Reworking a Small Helical Binder Against a DUF402 Domain

A tryptophan stands out at this site: it sits in a loop of the target, followed directly by two glycines, so a broad aromatic ring lies beside almost bare backbone. The target is a DUF402 domain-containing protein from Actinomycetes, and the binder is a 68-residue helical minibinder. Every structure here was modelled, and every verdict on binding was predicted by scoring those modelled interfaces; nothing was measured.

Target sequence: MPGEQPRFEPGTPVRGQYSKWGGARHHGADLVYLGADEHGDWLGDPVGNQWSGGPKSFESVSDNVLLVPPDRGSTAMFYSAHPEQAFELYCDITTVPVWDGTHVTAVDLDLDVIRRFDGSWFVDDEDEFAEHRVSYGYPVEVVAAAEAECARVADEIRSGATRLAMETAEPWFAAFRRLRRV

Starting binder, the first parent sequence: GKTPLERLNEEAQRRRTAITERAAEELARSGKSIPERAEILIPLHVALVVERNRRYYALKAELARAAQ

Structure prediction before any mutation:
Amino acid sequence: MPGEQPRFEPGTPVRGQYSKWGGARHHGADLVYLGADEHGDWLGDPVGNQWSGGPKSFESVSDNVLLVPPDRGSTAMFYSAHPEQAFELYCDITTVPVWDGTHVTAVDLDLDVIRRFDGSWFVDDEDEFAEHRVSYGYPVEVVAAAEAECARVADEIRSGATRLAMETAEPWFAAFRRLRRV
Amino acid sequence: GKTPLERLNEEAQRRRTAITERAAEELARSGKSIPERAEILIPLHVALVVERNRRYYALKAELARAAQ
């Protein structure tokens, strides 16, 4: 079945790399392959992990799992609860992620859809998107794709779609914890 | 000057921009709908990003070995 065959053994190092359409490289990190299900490939982002290459570097304050879908123009990071972690779910609107060996690449298109632990949600960086569509010269095709996927993700969050529910991520958090115990 | 990795990134960006802009112009004249054009243009751009990433990481590894 499409999207259910794992690419690698659990624990395989994966390089996750976001880029910008017309700018320099964006954030990237070394991640841990967890497996695959009907929603796509799941990667572990360990506490303390360094995300670098963008305007600011940052460090993961909790263990997180990243969903890399096979045919969606977005990625979804699910976060463990932690006093310093404001968001439960962070969806980046991107091009459809592409695998090349153990590297996965997506072009970040600015828009984000974010869910907080209390269930509230919002779209972020609409002003950045407006600015970058001019400064990076987004073709109309890119603008249309980004807006369509942003609306689709927002609707999934609003409606409680299974793909973006924490329940769906829970087995992958458990798998990640098992790998970390060794 | 610029480091070898910075030069690679700048060259790749210029190439990516030129190819993508030319393709977008051709697609705009094709009679295809915007979604149909996106299905062609976006994967083309991403393929160029992946090409750059391969070159970038290969060069980075080479420089790290040379510094040993």
């Amino acid at each position: 079945m499409p999207g259910e065959q794992p690419r690698f053994e659990p624990g395989t190092p994966v390089r996750g790399q976001y880029s910008k359409w017309g700018g320099a490289r964006h954030h990237g990190a070394d991640l841990v392959y967890l497996g695959a299900d009907e929603h796509g490939d799941w990667l572990g982002d360990p506490v303390g992990n360094q995300w670098s290459g963008g305007p600011k570097s940052f460090e993961s304050v909790s263990d997180n799992v990243l969903l890399v879908p096979p045919d969606r123009g977005s990625t979804a990071m699910f976060y463990s609860a932690h006093p310093e972690q404001a968001f439960e779910l962070y969806c980046d609107i991107t091009t459809v992620p592409v695998w090349d060996g153990t590297h996965v690449t997506a072009v970040d298109l600015d828009l984000d859809v974010i869910r907080r632990f209390d269930g509230s949600w919002f779209v972020d960086d609409e002003d950045e998107f407006a600015e970058h569509r001019v400064s990076y010269g987004y073709p109309v095709e890119v603008v249309a794709a980004a807006e369509a996927e942003c609306a689709r993700v927002a609707d999934e969050i609003r409606s409680g779609a299974t793909r973006l529910a924490m329940e769906t991520a829970e087995p992958w958090f458990a798998a990640f914890r098992r790998l970390r115990r060794v | 000057g610029k480091t070898p990795l910075e030069r690679l990134n700048e060259e790749a960006q210029r190439r990516r921009t030129a190819i993508t802009e030319r393709a977008a112009e051709e697609l705009a004249r094709s009679g295809k709908s915007i979604p149909e054009r996106a299905e062609i243009l976006i994967p083309l751009h991403v393929a160029l990003v992946v090409e750059r990433n391969r070159r970038y990481y290969a060069l980075k590894a080479e420089l790290a070995r040379a510094a040993q």

In the target, that tryptophan is Trp21, beside Gly22 and Gly23. Around it lie strand residues such as Thr95, Val98 and Val107, and a helix carrying Glu141. In the starting model, the binder's second helix did most of the work. Its Arg37 paired with target Glu141, its Arg54 paired with target Asp100, and its Val46 and Val50 lay on the nonpolar strands. Each mutant below was compared with the parent sequence of its moment.

1. The first mutant carried one change, Glu21→Gln, in the binder's first helix. The old glutamate had no steady contact with the target. It seems that the Glu21→Gln variant binds the target more strongly than the parent sequence, as far as the prediction goes, so it became the new parent. Gln21 made no steady contact either, and the contacts don't explain the gain.

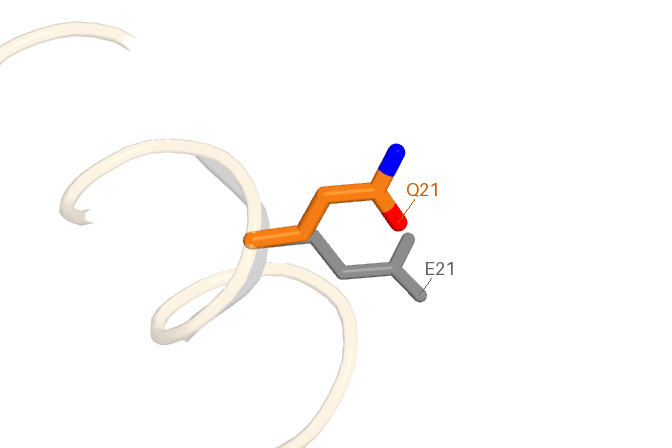
Close-up of Glu21→Gln, with the old side chain gray and the new one orange; target residues would be blue, but none is close enough to be drawn. In every panel, a dashed line is a polar contact in that particular model; only those that persist from model to model count as bonds in the text.

2. Next came Arg16→Gly/Tyr56→Ala. Binder Arg16 had only brushed target Gly23, while binder Tyr56 lay against target Arg25. In this binder, the pair was predicted not to alter binding, and the parent stayed. Neither new residue held a steady contact. Binder His45 gained a hydrogen bond to the backbone of target Gly22, and binder Arg52 settled on Gly23, which may have offset what was lost.

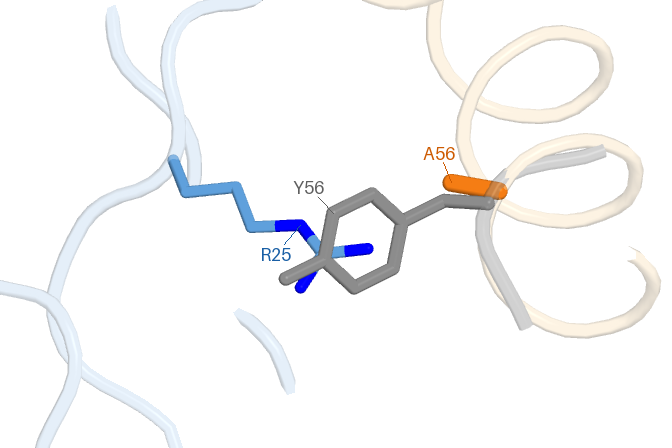
Close-up of Tyr56→Ala, with target Arg25.

3. This mutant combined Val46→Gln/Val49→Ile in the second helix. Val46 had sat on target Thr95 and Val98; Val49 had only grazed the strands. Here's my read on Val46→Gln/Val49→Ile: probably a large loss in predicted affinity. The parent was kept. Gln46 actually gained hydrogen bonds, to target Thr95 and to the backbone of Thr105, and Ile49 reached Gly23. Binder Val50 lost its hold on Val98, but the contacts don't account for so steep a drop, and the two changes weren't separated.

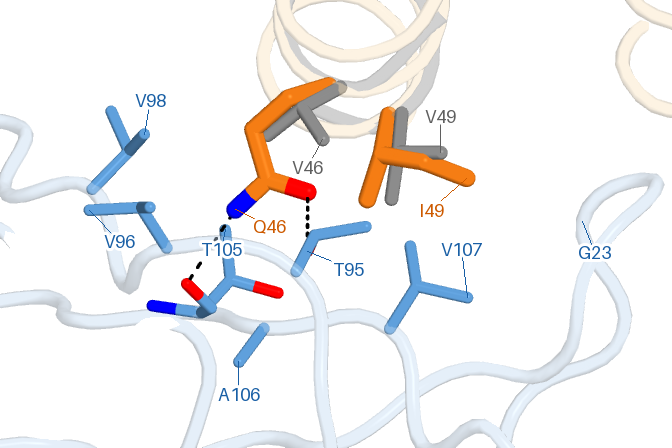
Close-up of Val46→Gln/Val49→Ile, with target Gly23, Thr95, Val96, Val98, Thr105, Ala106 and Val107.

4. Then Arg16→Lys/Leu41→Phe. Arg16 still had just a light touch on target Gly23, and binder Leu41 was nestled against target Pro139 and Glu141. Basically, this pair pushed predicted binding sharply downward, and the parent stayed. The model never settled on a trustworthy placement, so there are no new contacts to read. Phenylalanine is bulkier than leucine and may have been hard to house, though the lysine came along with it.

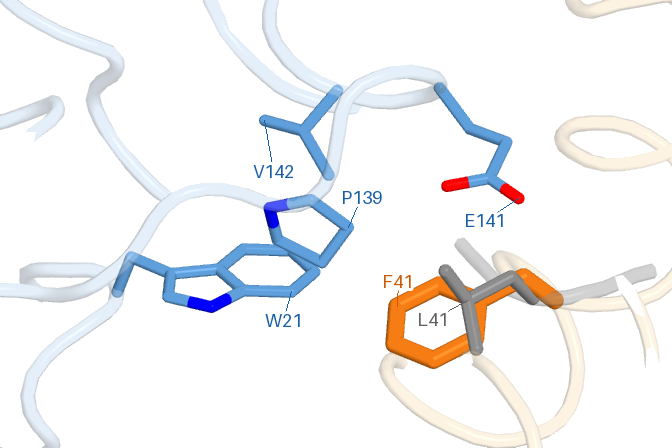
Close-up of Leu41→Phe, laid onto the earlier design's pose, with target Trp21, Pro139, Glu141 and Val142.

5. Here the changes were Asn9→Asp/Val46→Met. Asn9, in the first helix, had barely met target Arg25; Val46 covered target Thr95 and Val98. It seems that the Asn9→Asp/Val46→Met variant binds the target more strongly than the parent sequence, by prediction, and both changes were carried forward. Met46 now also reached Thr105, Ala106 and Val107, as a longer nonpolar side chain plausibly could. Asp9 found no steady partner. Which change brought the gain can't be told.

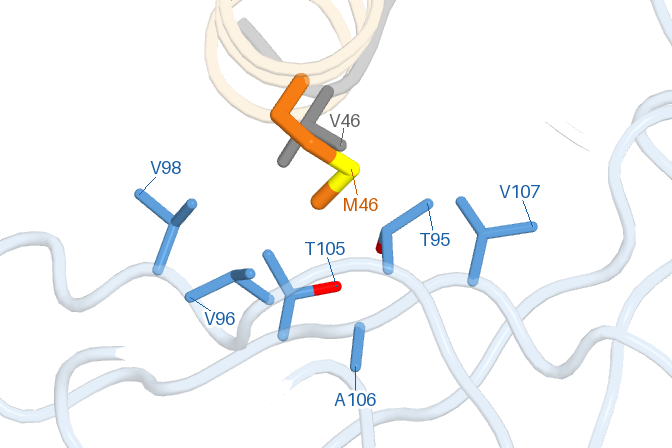
Close-up of Val46→Met, with target Thr95, Val96, Val98, Thr105, Ala106 and Val107.

6. The next mutant was Arg37→Met/Met46→Ser. Binder Arg37 had formed a salt bridge with target Glu141, and Met46 had spread across the strand patch. In this binder, the pair was predicted to reduce binding severely, so the parent held. Again the model gave no dependable placement. Methionine can't answer glutamate's negative charge, which may be part of the trouble, but the serine was there too.

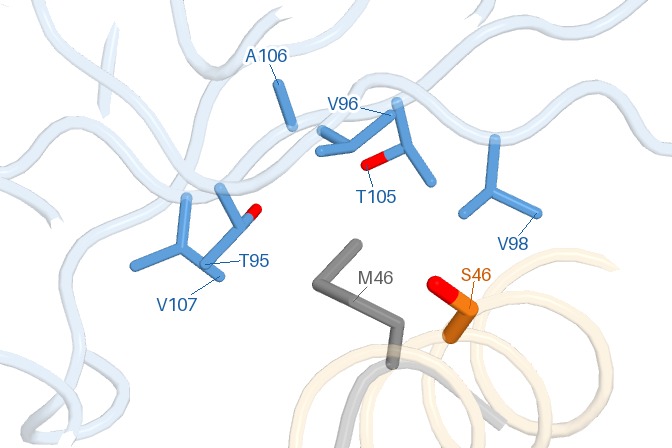
Close-up of Met46→Ser, laid onto the earlier design's pose, with target Thr95, Val96, Val98, Thr105, Ala106 and Val107.

7. Thr20→Ser/Lys32→Leu followed. Binder Thr20 had rested on target Trp21; Lys32, in the loop between helices, had touched nothing steadily. Here's my read on Thr20→Ser/Lys32→Leu: probably no real difference in predicted affinity. The parent stayed. Ser20 only skimmed Trp21, as its smaller side chain might suggest, and Leu32 stayed out of contact. Elsewhere, binder Ala24 met target Pro139 and Tyr56 met Arg25.

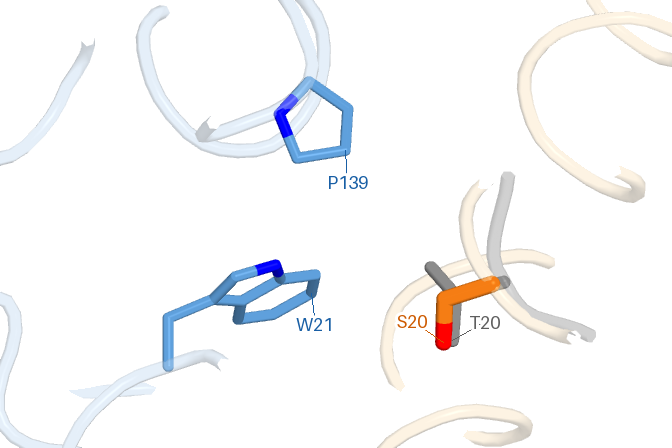
Close-up of Thr20→Ser, with target Trp21 and Pro139.

8. This time it was Met46→Ser/Tyr57→Asp. Met46 had its broad strand contact, and binder Tyr57 lay on target His103. Basically, the pair pushed predicted binding nowhere, and the parent stayed. Ser46 and Asp57 each made only glancing contact. Binder Arg52 picked up target Arg25, while Arg54 let go of Asp100. On contacts alone I would have expected a loss, so they don't explain the tie.

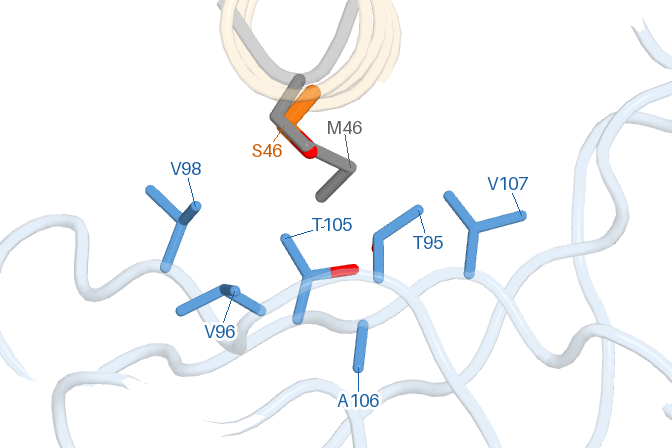
Close-up of Met46→Ser, with target Thr95, Val96, Val98, Thr105, Ala106 and Val107.

9. Ala24→Arg/His45→Phe came next. Ala24 had lightly touched target Pro139 and Glu141, and binder His45 had sat against Trp21. It seems that the Ala24→Arg/His45→Phe variant binds the target less strongly than the parent sequence, again by prediction, and it was set aside. Yet Arg24 formed a salt bridge with Glu141, and Phe45 covered both Trp21 and Val107. Binder Gln13 and Thr20 lost their places on the tryptophan loop, but whether that explains the drop is unclear.

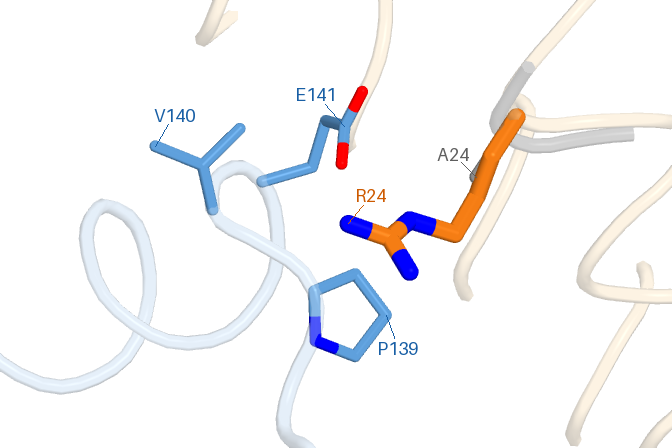
Close-up of Ala24→Arg, with target Pro139, Val140 and Glu141.

10. The changes here were Ala12→Gly/Arg16→Ile, both in the first helix. Ala12 had no steady contact, and Arg16 still only grazed target Gly23. In this binder, the pair was predicted to boost binding, and it became the parent sequence. Ile16 rested on target Gly22, where a nonpolar side chain may suit better than a charge with no partner. Binder Asp9 now formed a salt bridge with target Arg25. The two changes weren't tested apart.

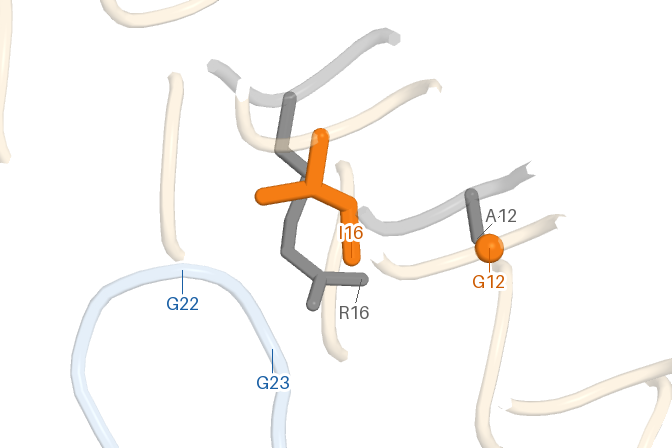
Close-up of Arg16→Ile/Ala12→Gly, with target Gly22 and Gly23.

11. A single change followed, Met46→Thr. Met46 touched target Thr95, Val98, Thr105 and Val107. Here's my read on Met46→Thr: probably no real difference in predicted affinity. The parent stayed. Thr46 kept Val98 and gained a hydrogen bond to Thr95, which may have made up for the nonpolar contact it gave away.

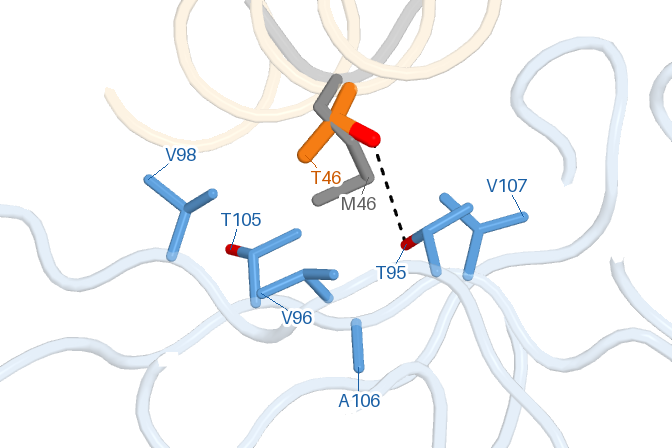
Close-up of Met46→Thr, with target Thr95, Val96, Val98, Thr105, Ala106 and Val107.

12. Next, Ile16→Leu, alone. Ile16 had been resting on target Gly22. Basically, this change pushed predicted binding downward, and isoleucine was kept. Leu16 touched both Gly22 and Gly23, so contact there wasn't lost, though binder His45 came off Val107. The two side chains match in size and polarity, so the difference may lie in their shape.

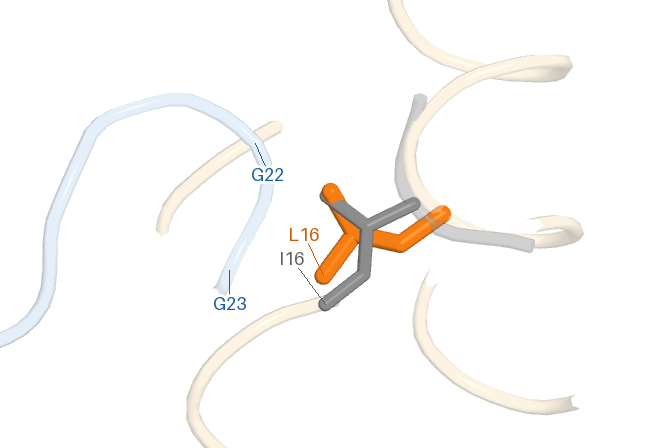
Close-up of Ile16→Leu, with target Gly22 and Gly23.

13. Then Met46→Ser/Tyr57→Asn. Met46 held the strands, while Tyr57 now hydrogen-bonded to target Arg15 and Gln17 and lay on His103. It seems that the Met46→Ser/Tyr57→Asn variant binds the target about as strongly as the parent sequence, in the prediction, and the parent stayed. Ser46 barely met the strands; Asn57 made a hydrogen bond to His103. That new bond may have offset part of the loss.

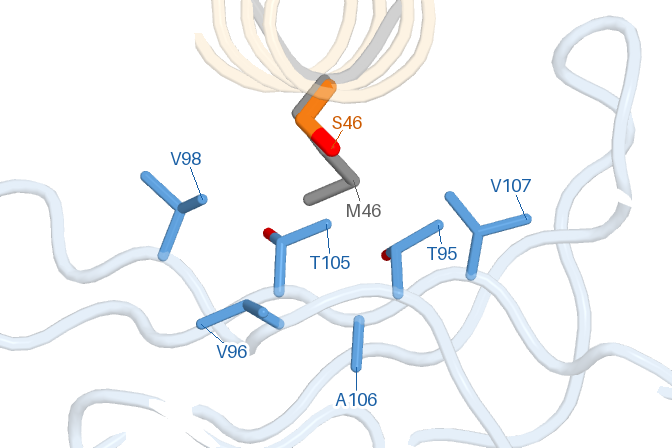
Close-up of Met46→Ser, with target Thr95, Val96, Val98, Thr105, Ala106 and Val107.

14. Tyr57→Pro was tried by itself, replacing the same contacts with target Arg15, Gln17 and His103. In this binder, the change was predicted to reduce binding, and the parent was retained. Pro57 touched nothing steadily, and contacts farther off went too, including the salt bridge between binder Asp9 and target Arg25. Proline fits poorly within a helix, which is a likely reason.

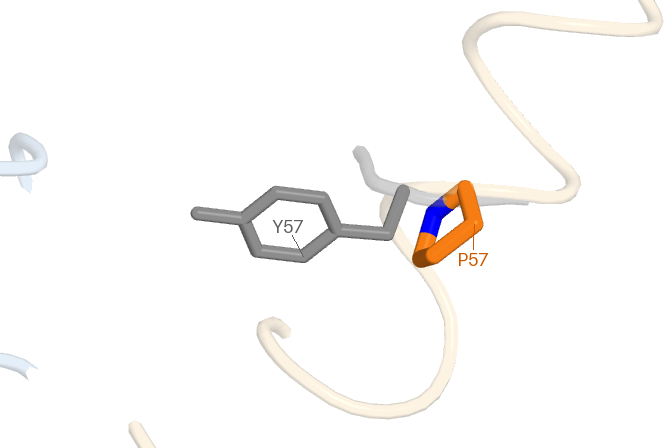
Close-up of Tyr57→Pro, with the old binder laid onto the new pose and no target residue close enough to be drawn.

15. The same tyrosine was then changed to glutamate, Tyr57→Glu, with the same target contacts at stake. Here's my read on Tyr57→Glu: probably no real difference in predicted affinity. The parent stayed. Glu57 kept only His103, and the Asp9 salt bridge was lost again. Unlike proline, glutamate sits comfortably in a helix, which may be why the design held up.

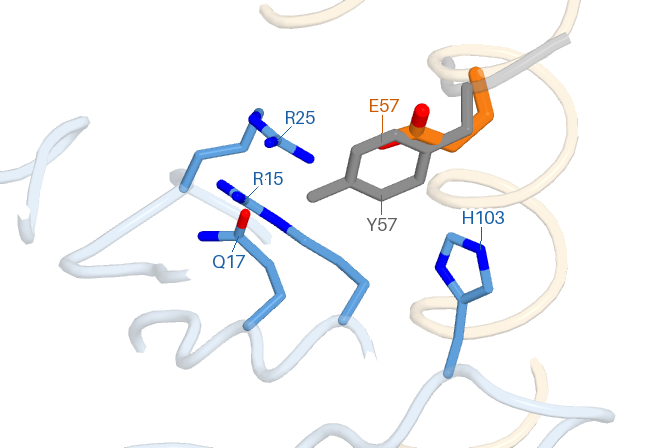
Close-up of Tyr57→Glu, with target Arg15, Gln17, Arg25 and His103.

16. This mutant paired Ile16→Phe/Arg37→Asp. Ile16 lay on target Gly22, and Arg37 held its salt bridge with Glu141. Basically, the pair pushed predicted binding sharply downward, and the parent stayed. No reliable placement emerged. Aspartate would set a negative charge against the negative Glu141, a likely problem, but the bulkier Phe16 can't be cleared.

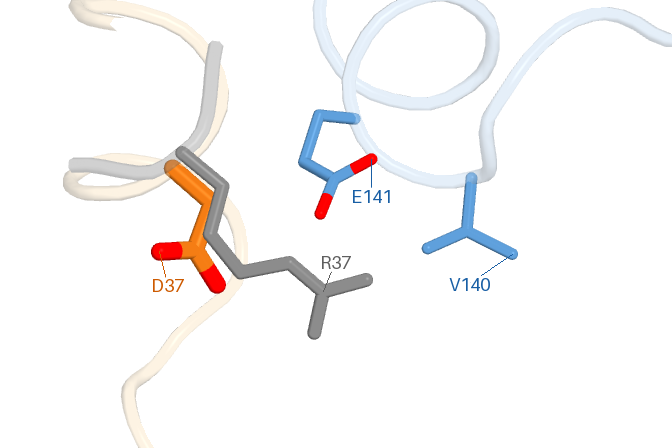
Close-up of Arg37→Asp, with target Val140 and Glu141.

17. Last came Thr20→Gly/His45→Glu. Thr20 rested on target Trp21; His45 touched Trp21 and Val107 and hydrogen-bonded to the backbone of Gly22. It seems that the Thr20→Gly/His45→Glu variant binds the target about as strongly as the parent sequence, on the computed ranking, so the parent stood. Gly20 made no steady contact, but Glu45 kept both Trp21 and the hydrogen bond to Gly22, which may be why little changed.

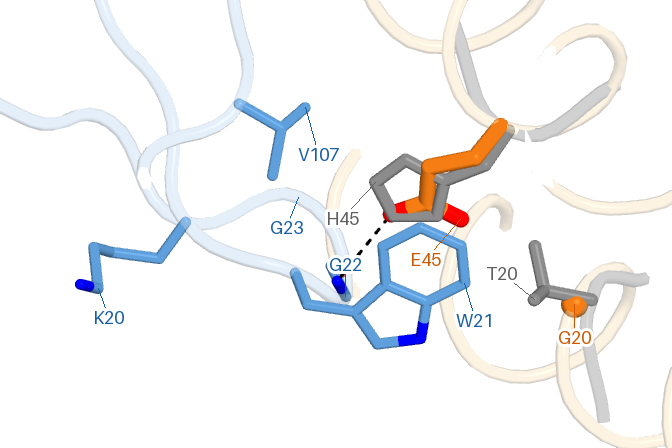
Close-up of His45→Glu/Thr20→Gly, with target Lys20, Trp21, Gly22, Gly23 and Val107.

The overall best was therefore the parent set by the tenth mutant, carrying Asn9→Asp, Ala12→Gly, Arg16→Ile, Glu21→Gln and Val46→Met. It was predicted to bind far better than the starting design.

Final binder sequence: GKTPLERLDEEGQRRITAITQRAAEELARSGKSIPERAEILIPLHMALVVERNRRYYALKAELARAAQ

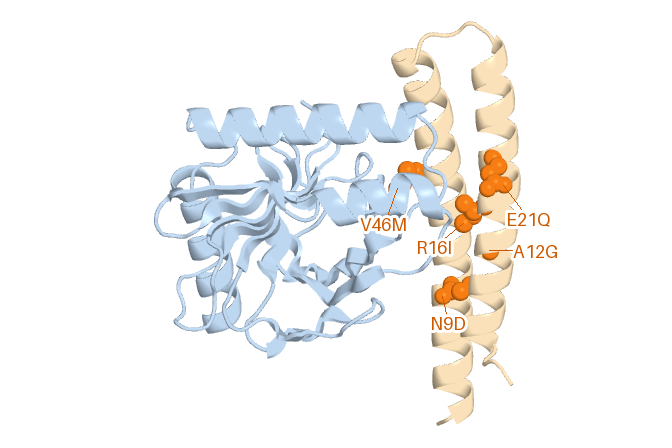
The whole final complex, with the target pale blue, the binder pale orange, and the side chains that differ from the start shown as orange spheres.

So what does this target want from a binder? The predictions favor a positive charge at position 37, facing target Glu141: both mutants that removed it fell badly, though each carried a second change. Arg54, facing target Asp100, looks like a similar pairing, but it was never changed. Against the glycines beside Trp21, they favor isoleucine at position 16. Leucine alone was worse, and phenylalanine failed in company with the loss of Arg37.

At position 41, leucine against Pro139 and Glu141 is the safer choice, since phenylalanine failed there, albeit alongside another change. At position 45, histidine works, and glutamate held even when paired with a change at 20; phenylalanine appeared only in a losing pair.

Other places are more forgiving. At position 46, methionine covers the nonpolar strands well, yet threonine did about as well, and serine held in two of its three pairings. Glutamine there, joined with isoleucine at 49, is best avoided. Position 57 can give up its tyrosine for glutamate, but not for proline. And Gln21 is a useful caution: it was predicted to help without touching the target at all, so contacts are a guide to this site, not the whole account.